# Mutating a nanobody against a DUF1203 domain-containing protein

Target, a DUF1203 domain-containing protein: MTTPHPSTLRSTYLVHGTDPDQLETLRRSRIDHHGLPVQPFKDAAGDWPLRCCLADSRPGEMLAIIGWSPFPWNGAYRMSGPVVIHADGCPTAPNGALPPAFQERRQILRCYDGSHLQIYDLAVLVEPGDGLGAALDAIFADPRVELVQSFNVLAGCWSFTAARH

Starting nanobody: QVQLQESGGGLVQAGGSLRLSCAGSGRTSGISTMAWFRQAPGKEREFVSSIDSISGATVYRDSVKGRFTIARDNAANAVYLQMNSLKPEDTAVYYCAARDYLEDRRYWGQGTQVTVSS

Modelled complex:
């Protein structure tokens, strides 16, 4: 194993937005995960948090609010809720790293094992100043963890998935 | 790692039918989508159909809608493409694809030739 370079920073996990293939299927079918029609709208103000690229929208973009489940499996712990996406396709995808803008966000992290069950003793509220990256590093130090879902605290919306790498 | 193997291709007269199969093996617990693509000589690979492995939603390229049906056998970790009313323009190598969301990776089969004679 060679010495890591700063430009090749890696962690024990990958950060994901919406699955691009599931999302493309949804864009083509025009039916979301709640069975409802996708209704695109033009963003006037910008700054919608987009889950396809994990960035904020810019004015003039075509967006959609959709029902979405970020779980790549079925089961009792599978949850769904609203996300905002680029309606017609996202020009960029997350690169697997925690976006720097997320580092100080207030999030609830829920952790899941290889049997798709929640690991309740690892669930954590991360406050600004604690550092989301540090919290994820600590969580993935536990070998039981296969998947982490991050949620906004007050709104309750899913924000991103982290998966063991 | 996921391996995909297609079968069921061949030569068929226009108006005929074929059923393509794609068997997946290896670690499959994170497969979120399975799909069929096709590529004719000298052309770019094009989408044919997909199925969301979680929701069951299906999508078809407009030119095959009503003629092709995609289905997944969850127990067998397999996907099928029933192709009816085949036309010469359906001639192509057909590829199976699977998205592994957790690994952030798409897997491809080696392809199966479908030739529709007029």
């Amino acid at each position: 194993m060679t010495t890591p370079h700063p430009s090749t920073l890696r962690s024990t996990y990958l950060v994901h937005g919406t699955d691009p293939d599931q999302l493309e299927t949804l864009r083509r079918s025009r039916i979301d995960h709640h069975g409802l029609p996708v209704q695109p709208f033009k963003d006037a103000a910008g700054d919608w948090p987009l889950r396809c690229c994990l960035a904020d929208s810019r004015p003039g973009e075509m967006l959609a609010i959709i029902g979405w489940s970020p779980f790549p499996w079925n089961g009792a712990y599978r949850m769904s809720g609203p996300v905002v996406i680029h309606a017609d396709g996202c020009p960029t995808a997350p690169n697997g790293a925690l976006p720097p803008a997320f580092q100080e966000r207030r999030q609830i992290l829920r952790c899941y094992d290889g049997s798709h069950l929640q690991i309740y003793d690892l669930a954590v509220l991360v406050e600004p100043g604690d550092g989301l990256g540090a919290a994820l590093d600590a969580i993935f130090a536990d070998p039981r963890v296969e998947l982490v879902q991050s949620f906004n605290v007050l709104a309750g919306c899913w924000s991103f998935t982290a998966a063991r790498h | 790692q996921v391996q995909l193997q297609e079968s069921g291709g061949g030569l068929v007269q226009a108006g005929g039918s074929l059923r393509l199969s794609c068997a997946g093996s290896g670690r499959t617990s994170g497969i979120s989508t399975m799909a069929w693509f096709r590529q004719a000589p000298g052309k770019e690979r094009e989408f044919v159909s997909s199925i969301d492995s979680i929701s069951g939603a299906t999508v078809y390229r407009d030119s095959v809608k009503g003629r092709f049906t995609i289905a997944r056998d969850n127990a067998a970790n397999a996907v099928y493409l029933q192709m009816n009313s085949l036309k010469p323009e359906d001639t192509a190598v057909y590829y199976c694809a699977a998205r592994d969301y957790l690994e952030d990776r798409r897997y491809w089969g080696q392809g199966t030739q479908v030739t529709v004679s007029s």

The nanobody began with CDR1 and CDR2 against the target helix bearing Asp21, Gln22, Thr25 and Arg28. CDR2 also reached the loop around Pro72, while CDR3 lay across the strands bearing His16 and Thr161. Numbering is sequential along each chain, with no antibody scheme, and mutations are always in the binder. All structures and binding effects here are model predictions, not experimental findings.

## Tyr50 and Val102

The first variant had tyrosine in place of Ser50, which hydrogen-bonded to target Thr25, and valine in place of Leu102, which touched target His16, Pro72 and Ala163. Carrying these, the nanobody was probably a far weaker binder than the starting design. No reliable pose emerged; a ring may be too bulky at position 50.

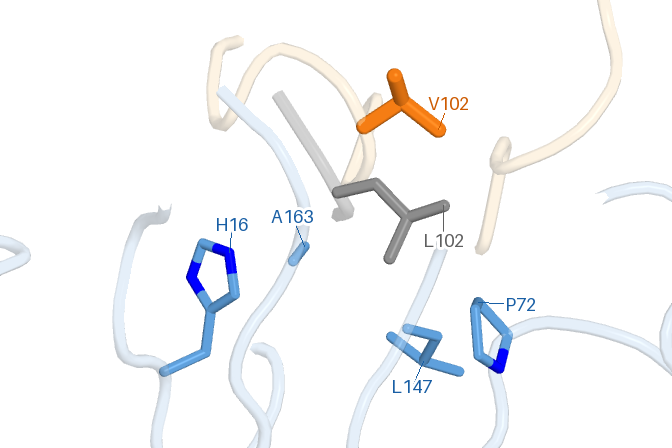
Valine in place of Leu102, overlaid on the earlier pose near His16, Pro72 and Ala163, with the old side chain gray, the new orange and target residues blue. The close-ups each come from a single predicted structure, whose polar contacts are dashed; the description keeps to bonds found in a majority of the models.

## Lys58 and Glu104

Lysine went in place of Thr58, which grazed target Ser29, and glutamate in place of Asp104, which rested on target His16. The pair sharply weakened predicted binding. The complex could not be modelled with confidence, leaving the cause unclear.

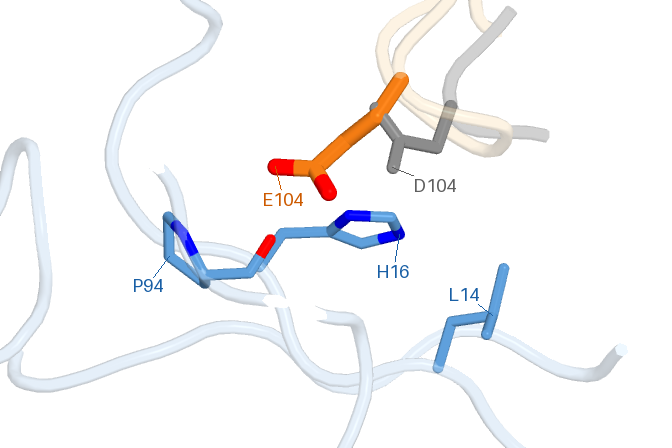
Glutamate in place of Asp104, overlaid on the earlier pose near target Leu14 and His16.

## Thr54 and Ser58

This variant put serine in place of Thr58, at the interface rim, and threonine in place of Ile54, which packed against target Pro72, Trp73 and Arg78. Predicted affinity stood far below that of the starting design. The pose was uncertain, perhaps because threonine offers that loop less nonpolar surface.

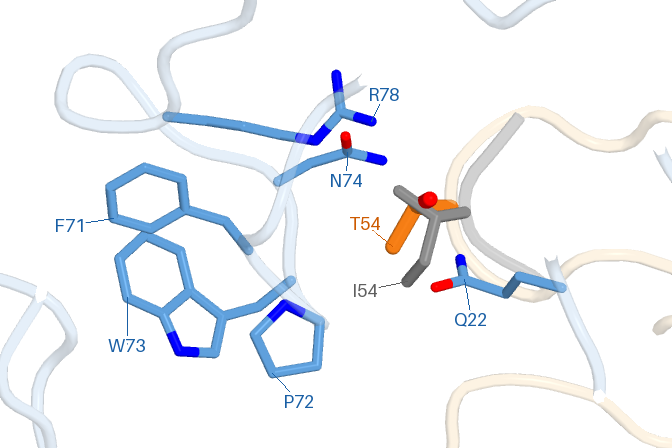
Threonine in place of Ile54, with target Pro72, Trp73, Asn74 and Arg78.

## Ile58 and Gln104

Isoleucine went in place of Thr58, near target Ser29, and glutamine in place of Asp104, against target His16. With these, the nanobody was probably a far stronger binder, and it became the current lead.

Gln104 both packed on His16 and hydrogen-bonded to it, while Ile58 made no lasting contact. Nearby, the binder's Tyr101 moved its backbone-directed hydrogen bond from target Gly17 to Pro70, and Leu102 let go of His16 and Pro72. A neutral amide plausibly suits this histidine better than either acid tried, though the mutations were not separated.

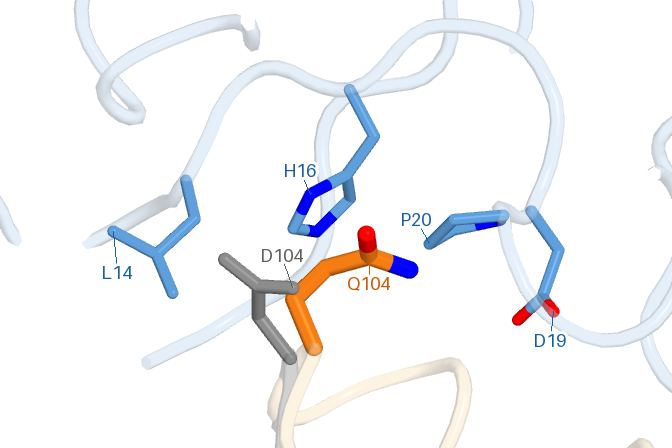
Glutamine in place of Asp104, with target Leu14, His16 and Asp19.

## Val32 and Ala59

Next came valine in place of Ser32, which hydrogen-bonded to target Asp19 and touched Gln22, and alanine in place of Val59, which lay on target Thr25, Arg28 and Ser29. The mutations improved predicted binding, and both were carried forward.

Val32 gave up the hydrogen bond but packed against Gln22 and Pro72, and Ala59 kept Thr25 and Arg28. The added nonpolar contact with proline may have outweighed the losses.

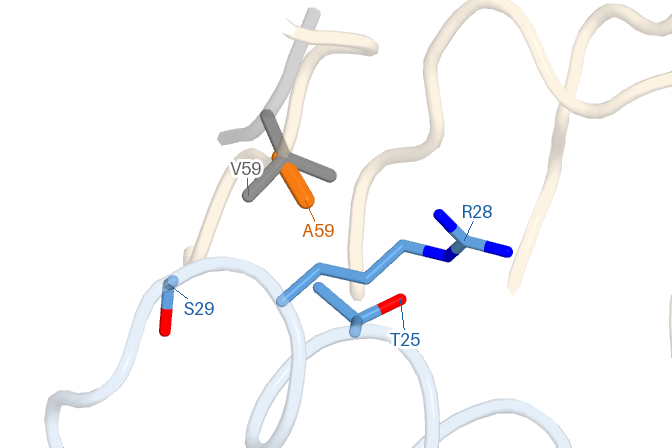
Alanine in place of Val59, with target Thr25, Arg28 and Ser29.

## Lys50 and Asp102

Lysine went in place of Ser50, the partner of target Thr25, and aspartate in place of Leu102, which now only brushed target Leu14, Arg164 and His165. Computed affinity fell far below that of the current lead. No dependable pose was found; either charge might have been costly to bury.

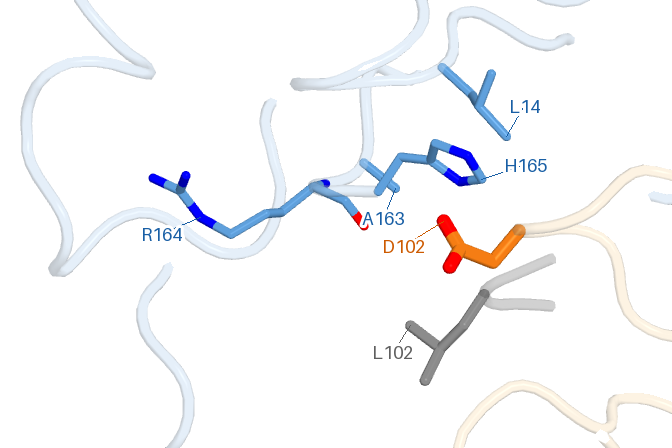
Aspartate in place of Leu102, overlaid on the earlier pose near target Leu14, Ala163, Arg164 and His165.

## Ser57 and Ala103

This variant had serine in place of Ala57, which grazed target Thr25, and alanine in place of Glu103, which grazed target Leu14 and His165. It was probably much the same binder as the current lead, which was kept. Ser57 skimmed target Thr25 and Ile31, and Ala103 had no steady partner, so both positions seemed peripheral.

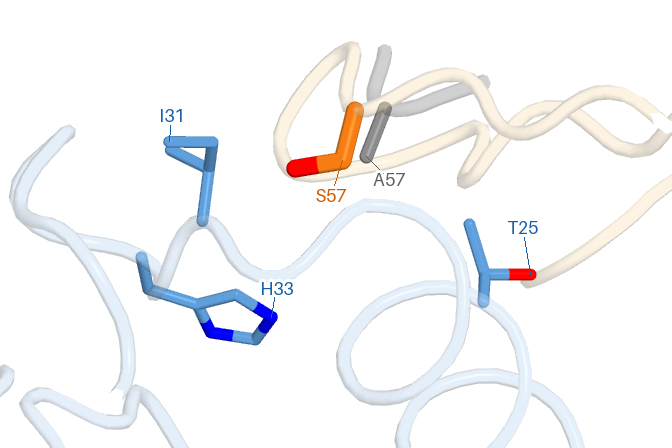
Serine in place of Ala57, with target Thr25, Ile31 and His33.

## Trp54 and Met104

Tryptophan went in place of Ile54, on the target's Pro72 loop, and methionine in place of Gln104, which touched target Leu14 and hydrogen-bonded to His16. These greatly weakened predicted binding. The pose was unresolved, but tryptophan could crowd the loop, and methionine cannot reproduce the amide's hydrogen bonding.

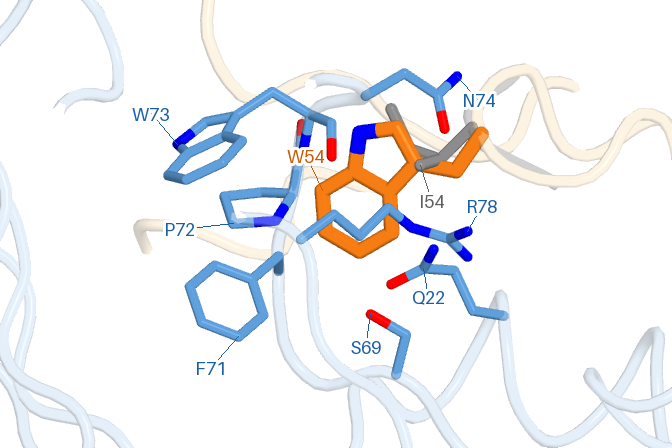
Tryptophan in place of Ile54, overlaid on the earlier pose near target Pro72, Trp73 and Arg78.

## Thr58, Phe101 and Phe102

Threonine returned in place of the peripheral Ile58, and phenylalanine went in place of both Tyr101 and the loosely engaged Leu102. Tyr101 had hydrogen-bonded to target His16 and packed against His16, Pro72, Leu147 and Thr161. Predicted affinity rose above that of the current lead, and this variant took over.

Phe101 kept that packing without the hydroxyl, Phe102 settled on target Pro72 and Ala163, and the binder's Glu103 gained a hydrogen bond to target His165. Thr58 stayed marginal. Fuller coverage of this largely nonpolar patch is a likely explanation, though no mutation was tested alone.

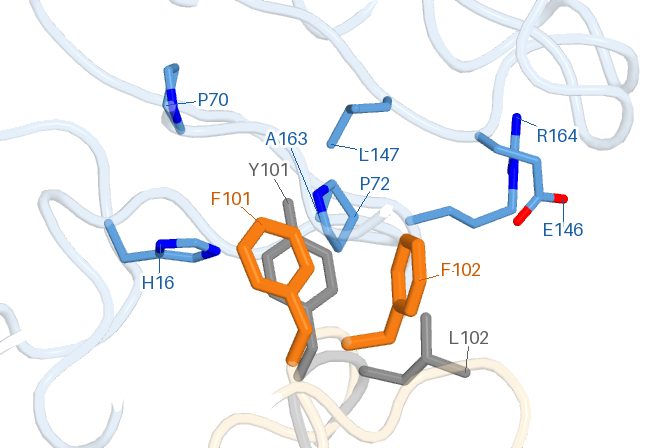
Phenylalanine in place of Tyr101 and Leu102, with target His16, Pro72, Leu147 and Ala163.

## Ile33, Lys50 and Gly54

Isoleucine went in place of Thr33, which touched target Asp21 and hydrogen-bonded to the Gln22 backbone. With it came lysine in place of Ser50, beside target Thr25, and glycine in place of Ile54, on the Pro72 loop. The result was probably a much weaker binder than the current lead. It had no convincing pose, perhaps because polar anchors and loop packing were removed together.

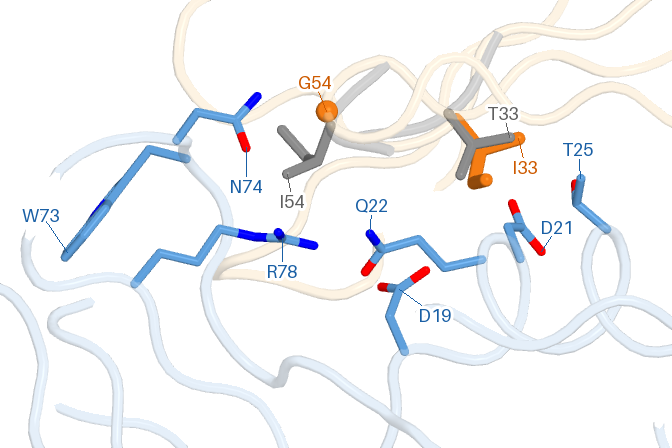
Glycine in place of Ile54 and isoleucine in place of Thr33, overlaid on the earlier pose near target Asp21, Gln22 and Trp73.

## Gly32, Asp50 and Tyr102

This variant had glycine in place of Val32, aspartate in place of Ser50 and tyrosine in place of Phe102. The old residues had touched target Gln22 and Pro72, Thr25, and Pro72 and Ala163, respectively. The mutations markedly weakened predicted binding.

Asp50 kept the Thr25 hydrogen bond and added a salt bridge to target Arg28, and Tyr102 packed as phenylalanine had, but Gly32 lost contact. Losing the valine's packing, or desolvating the new polar groups, may have cost more than the salt bridge returned.

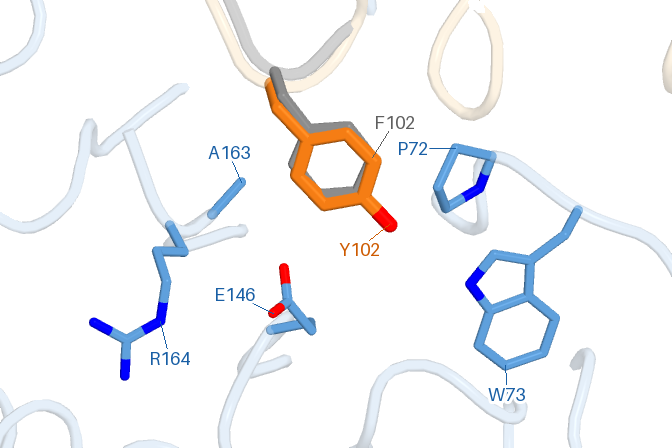
Tyrosine in place of Phe102, with target Pro72, Trp73 and Ala163.

## Gly50, Asn52 and Met101

Glycine went in place of Ser50 and asparagine in place of Asp52, the hydrogen-bond partners of target Thr25 and Gln22. Methionine went in place of Phe101, on the patch around target Leu147. Modelled affinity stood far below that of the current lead. Without a trustworthy pose, the loss could not be traced to any one mutation.

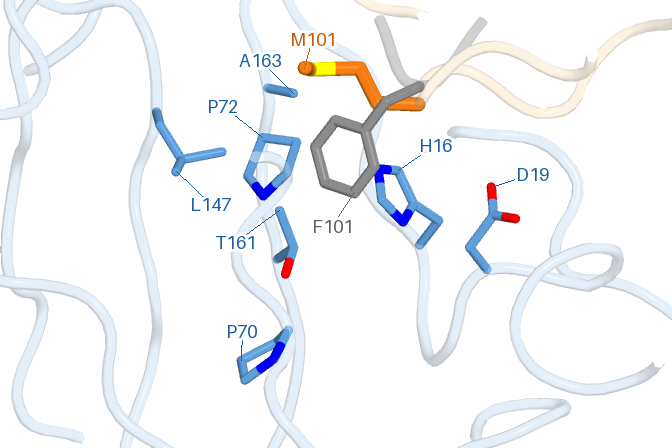
Methionine in place of Phe101, overlaid on the earlier pose near target His16, Pro72, Leu147 and Thr161.

## Thr50, Ala55 and Ser99

Threonine went in place of Ser50, beside target Thr25, and alanine in place of Ser55, which grazed target His33. Serine went in place of Arg99, which formed a salt bridge with target Asp19 and packed on Pro20 and Asp21. The variant was predicted to bind about as well as the current lead, and was not adopted.

Thr50 kept the hydrogen bond, Ala55 packed on His33, and Ser99 hydrogen-bonded to Asp21. The binder's Gln104 picked up Asp19, while Thr33 lost its hydrogen bond to Gln22. Gains and losses apparently balanced.

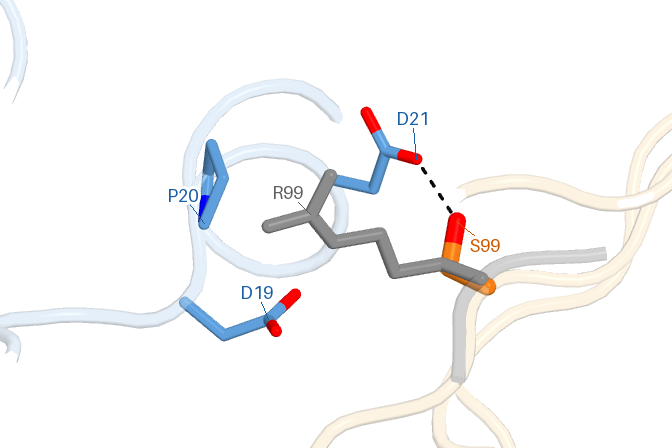
Serine in place of Arg99, with target Asp19, Pro20 and Asp21.

## Glu99 and Ile106

Glutamate went in place of Arg99 and isoleucine in place of Arg106, which formed salt bridges with target Asp19 and Asp21, respectively. The pair severely weakened predicted binding. No firm pose emerged, but stripping both positive charges and adding an acid beside these aspartates would plausibly cause repulsion.

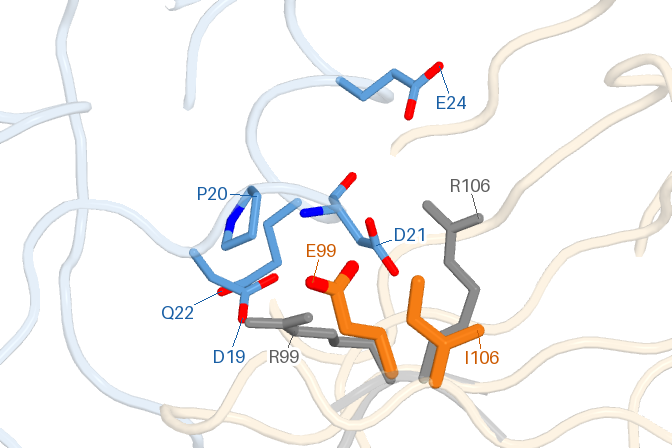
Glutamate in place of Arg99 and isoleucine in place of Arg106, overlaid on the earlier pose near target Asp19, Asp21 and Glu24.

## Ala54, Leu101 and Gln102

This variant had alanine in place of Ile54, leucine in place of Phe101 and glutamine in place of Phe102, all of which had packed on target Pro72. Expected affinity lay far below that of the current lead. The pose was doubtful, consistent with losing much of the nonpolar cover around the proline.

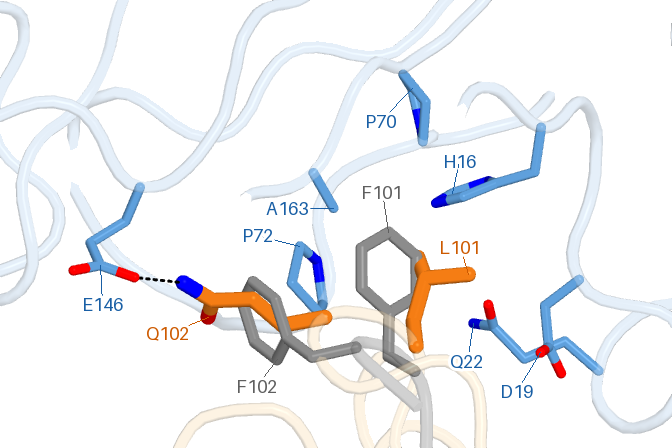
Leucine in place of Phe101 and glutamine in place of Phe102, with target His16, Pro72 and Ala163.

## Ser52 and Met101

Serine went in place of Asp52, the partner of target Gln22, and methionine in place of Phe101, between target His16 and Pro72. Carrying these, the nanobody was probably a far weaker binder than the current lead. It could not be placed reliably. Methionine may substitute poorly for a flat ring, but both variants containing Met101 also lost Asp52.

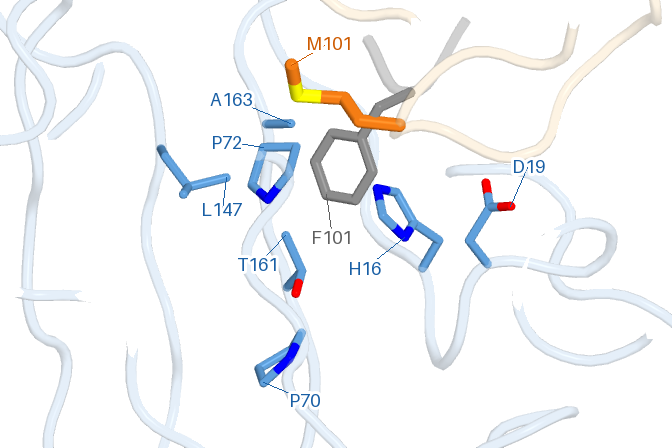
Methionine in place of Phe101, overlaid on the earlier pose near target His16, Pro72, Leu147 and Thr161.

## The resulting design

The best design differed from the start by Val32, Ala59, Phe101, Phe102 and Gln104. It was predicted to bind far more strongly, with a confidently modelled interface.

Final nanobody: QVQLQESGGGLVQAGGSLRLSCAGSGRTSGIVTMAWFRQAPGKEREFVSSIDSISGATAYRDSVKGRFTIARDNAANAVYLQMNSLKPEDTAVYYCAARDFFEQRRYWGQGTQVTVSS

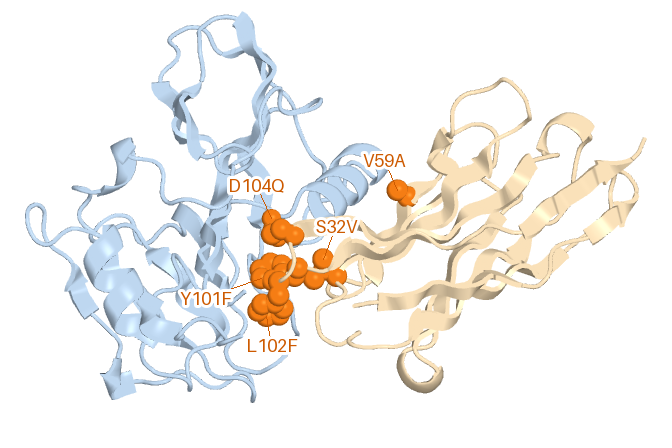
The final complex, with the target pale blue, the binder pale orange and side chains that differ from the start as orange spheres.

## What this target wants from a binder

The predictions favored nonpolar cover around target Pro72: valine at binder position 32, isoleucine at 54, and phenylalanines at 101 and 102, reaching toward target Leu147 and Ala163. They also favored glutamine at 104 for target His16. Along the target helix, they supported a small hydroxyl side chain at 50 for Thr25, aspartate at 52 for Gln22, and a small residue such as alanine at 59. Positive charge suited target Asp19 and Asp21, although Arg99 was replaceable in a variant that kept Arg106. Binder positions 55, 57 and 103 appeared more forgiving.

The predictions argued against bulk or charge at 50, replacing Ile54, losing the ring at 101, and turning the arginine pair acidic and nonpolar. Because every variant combined mutations, these preferences remain inferences about individual positions.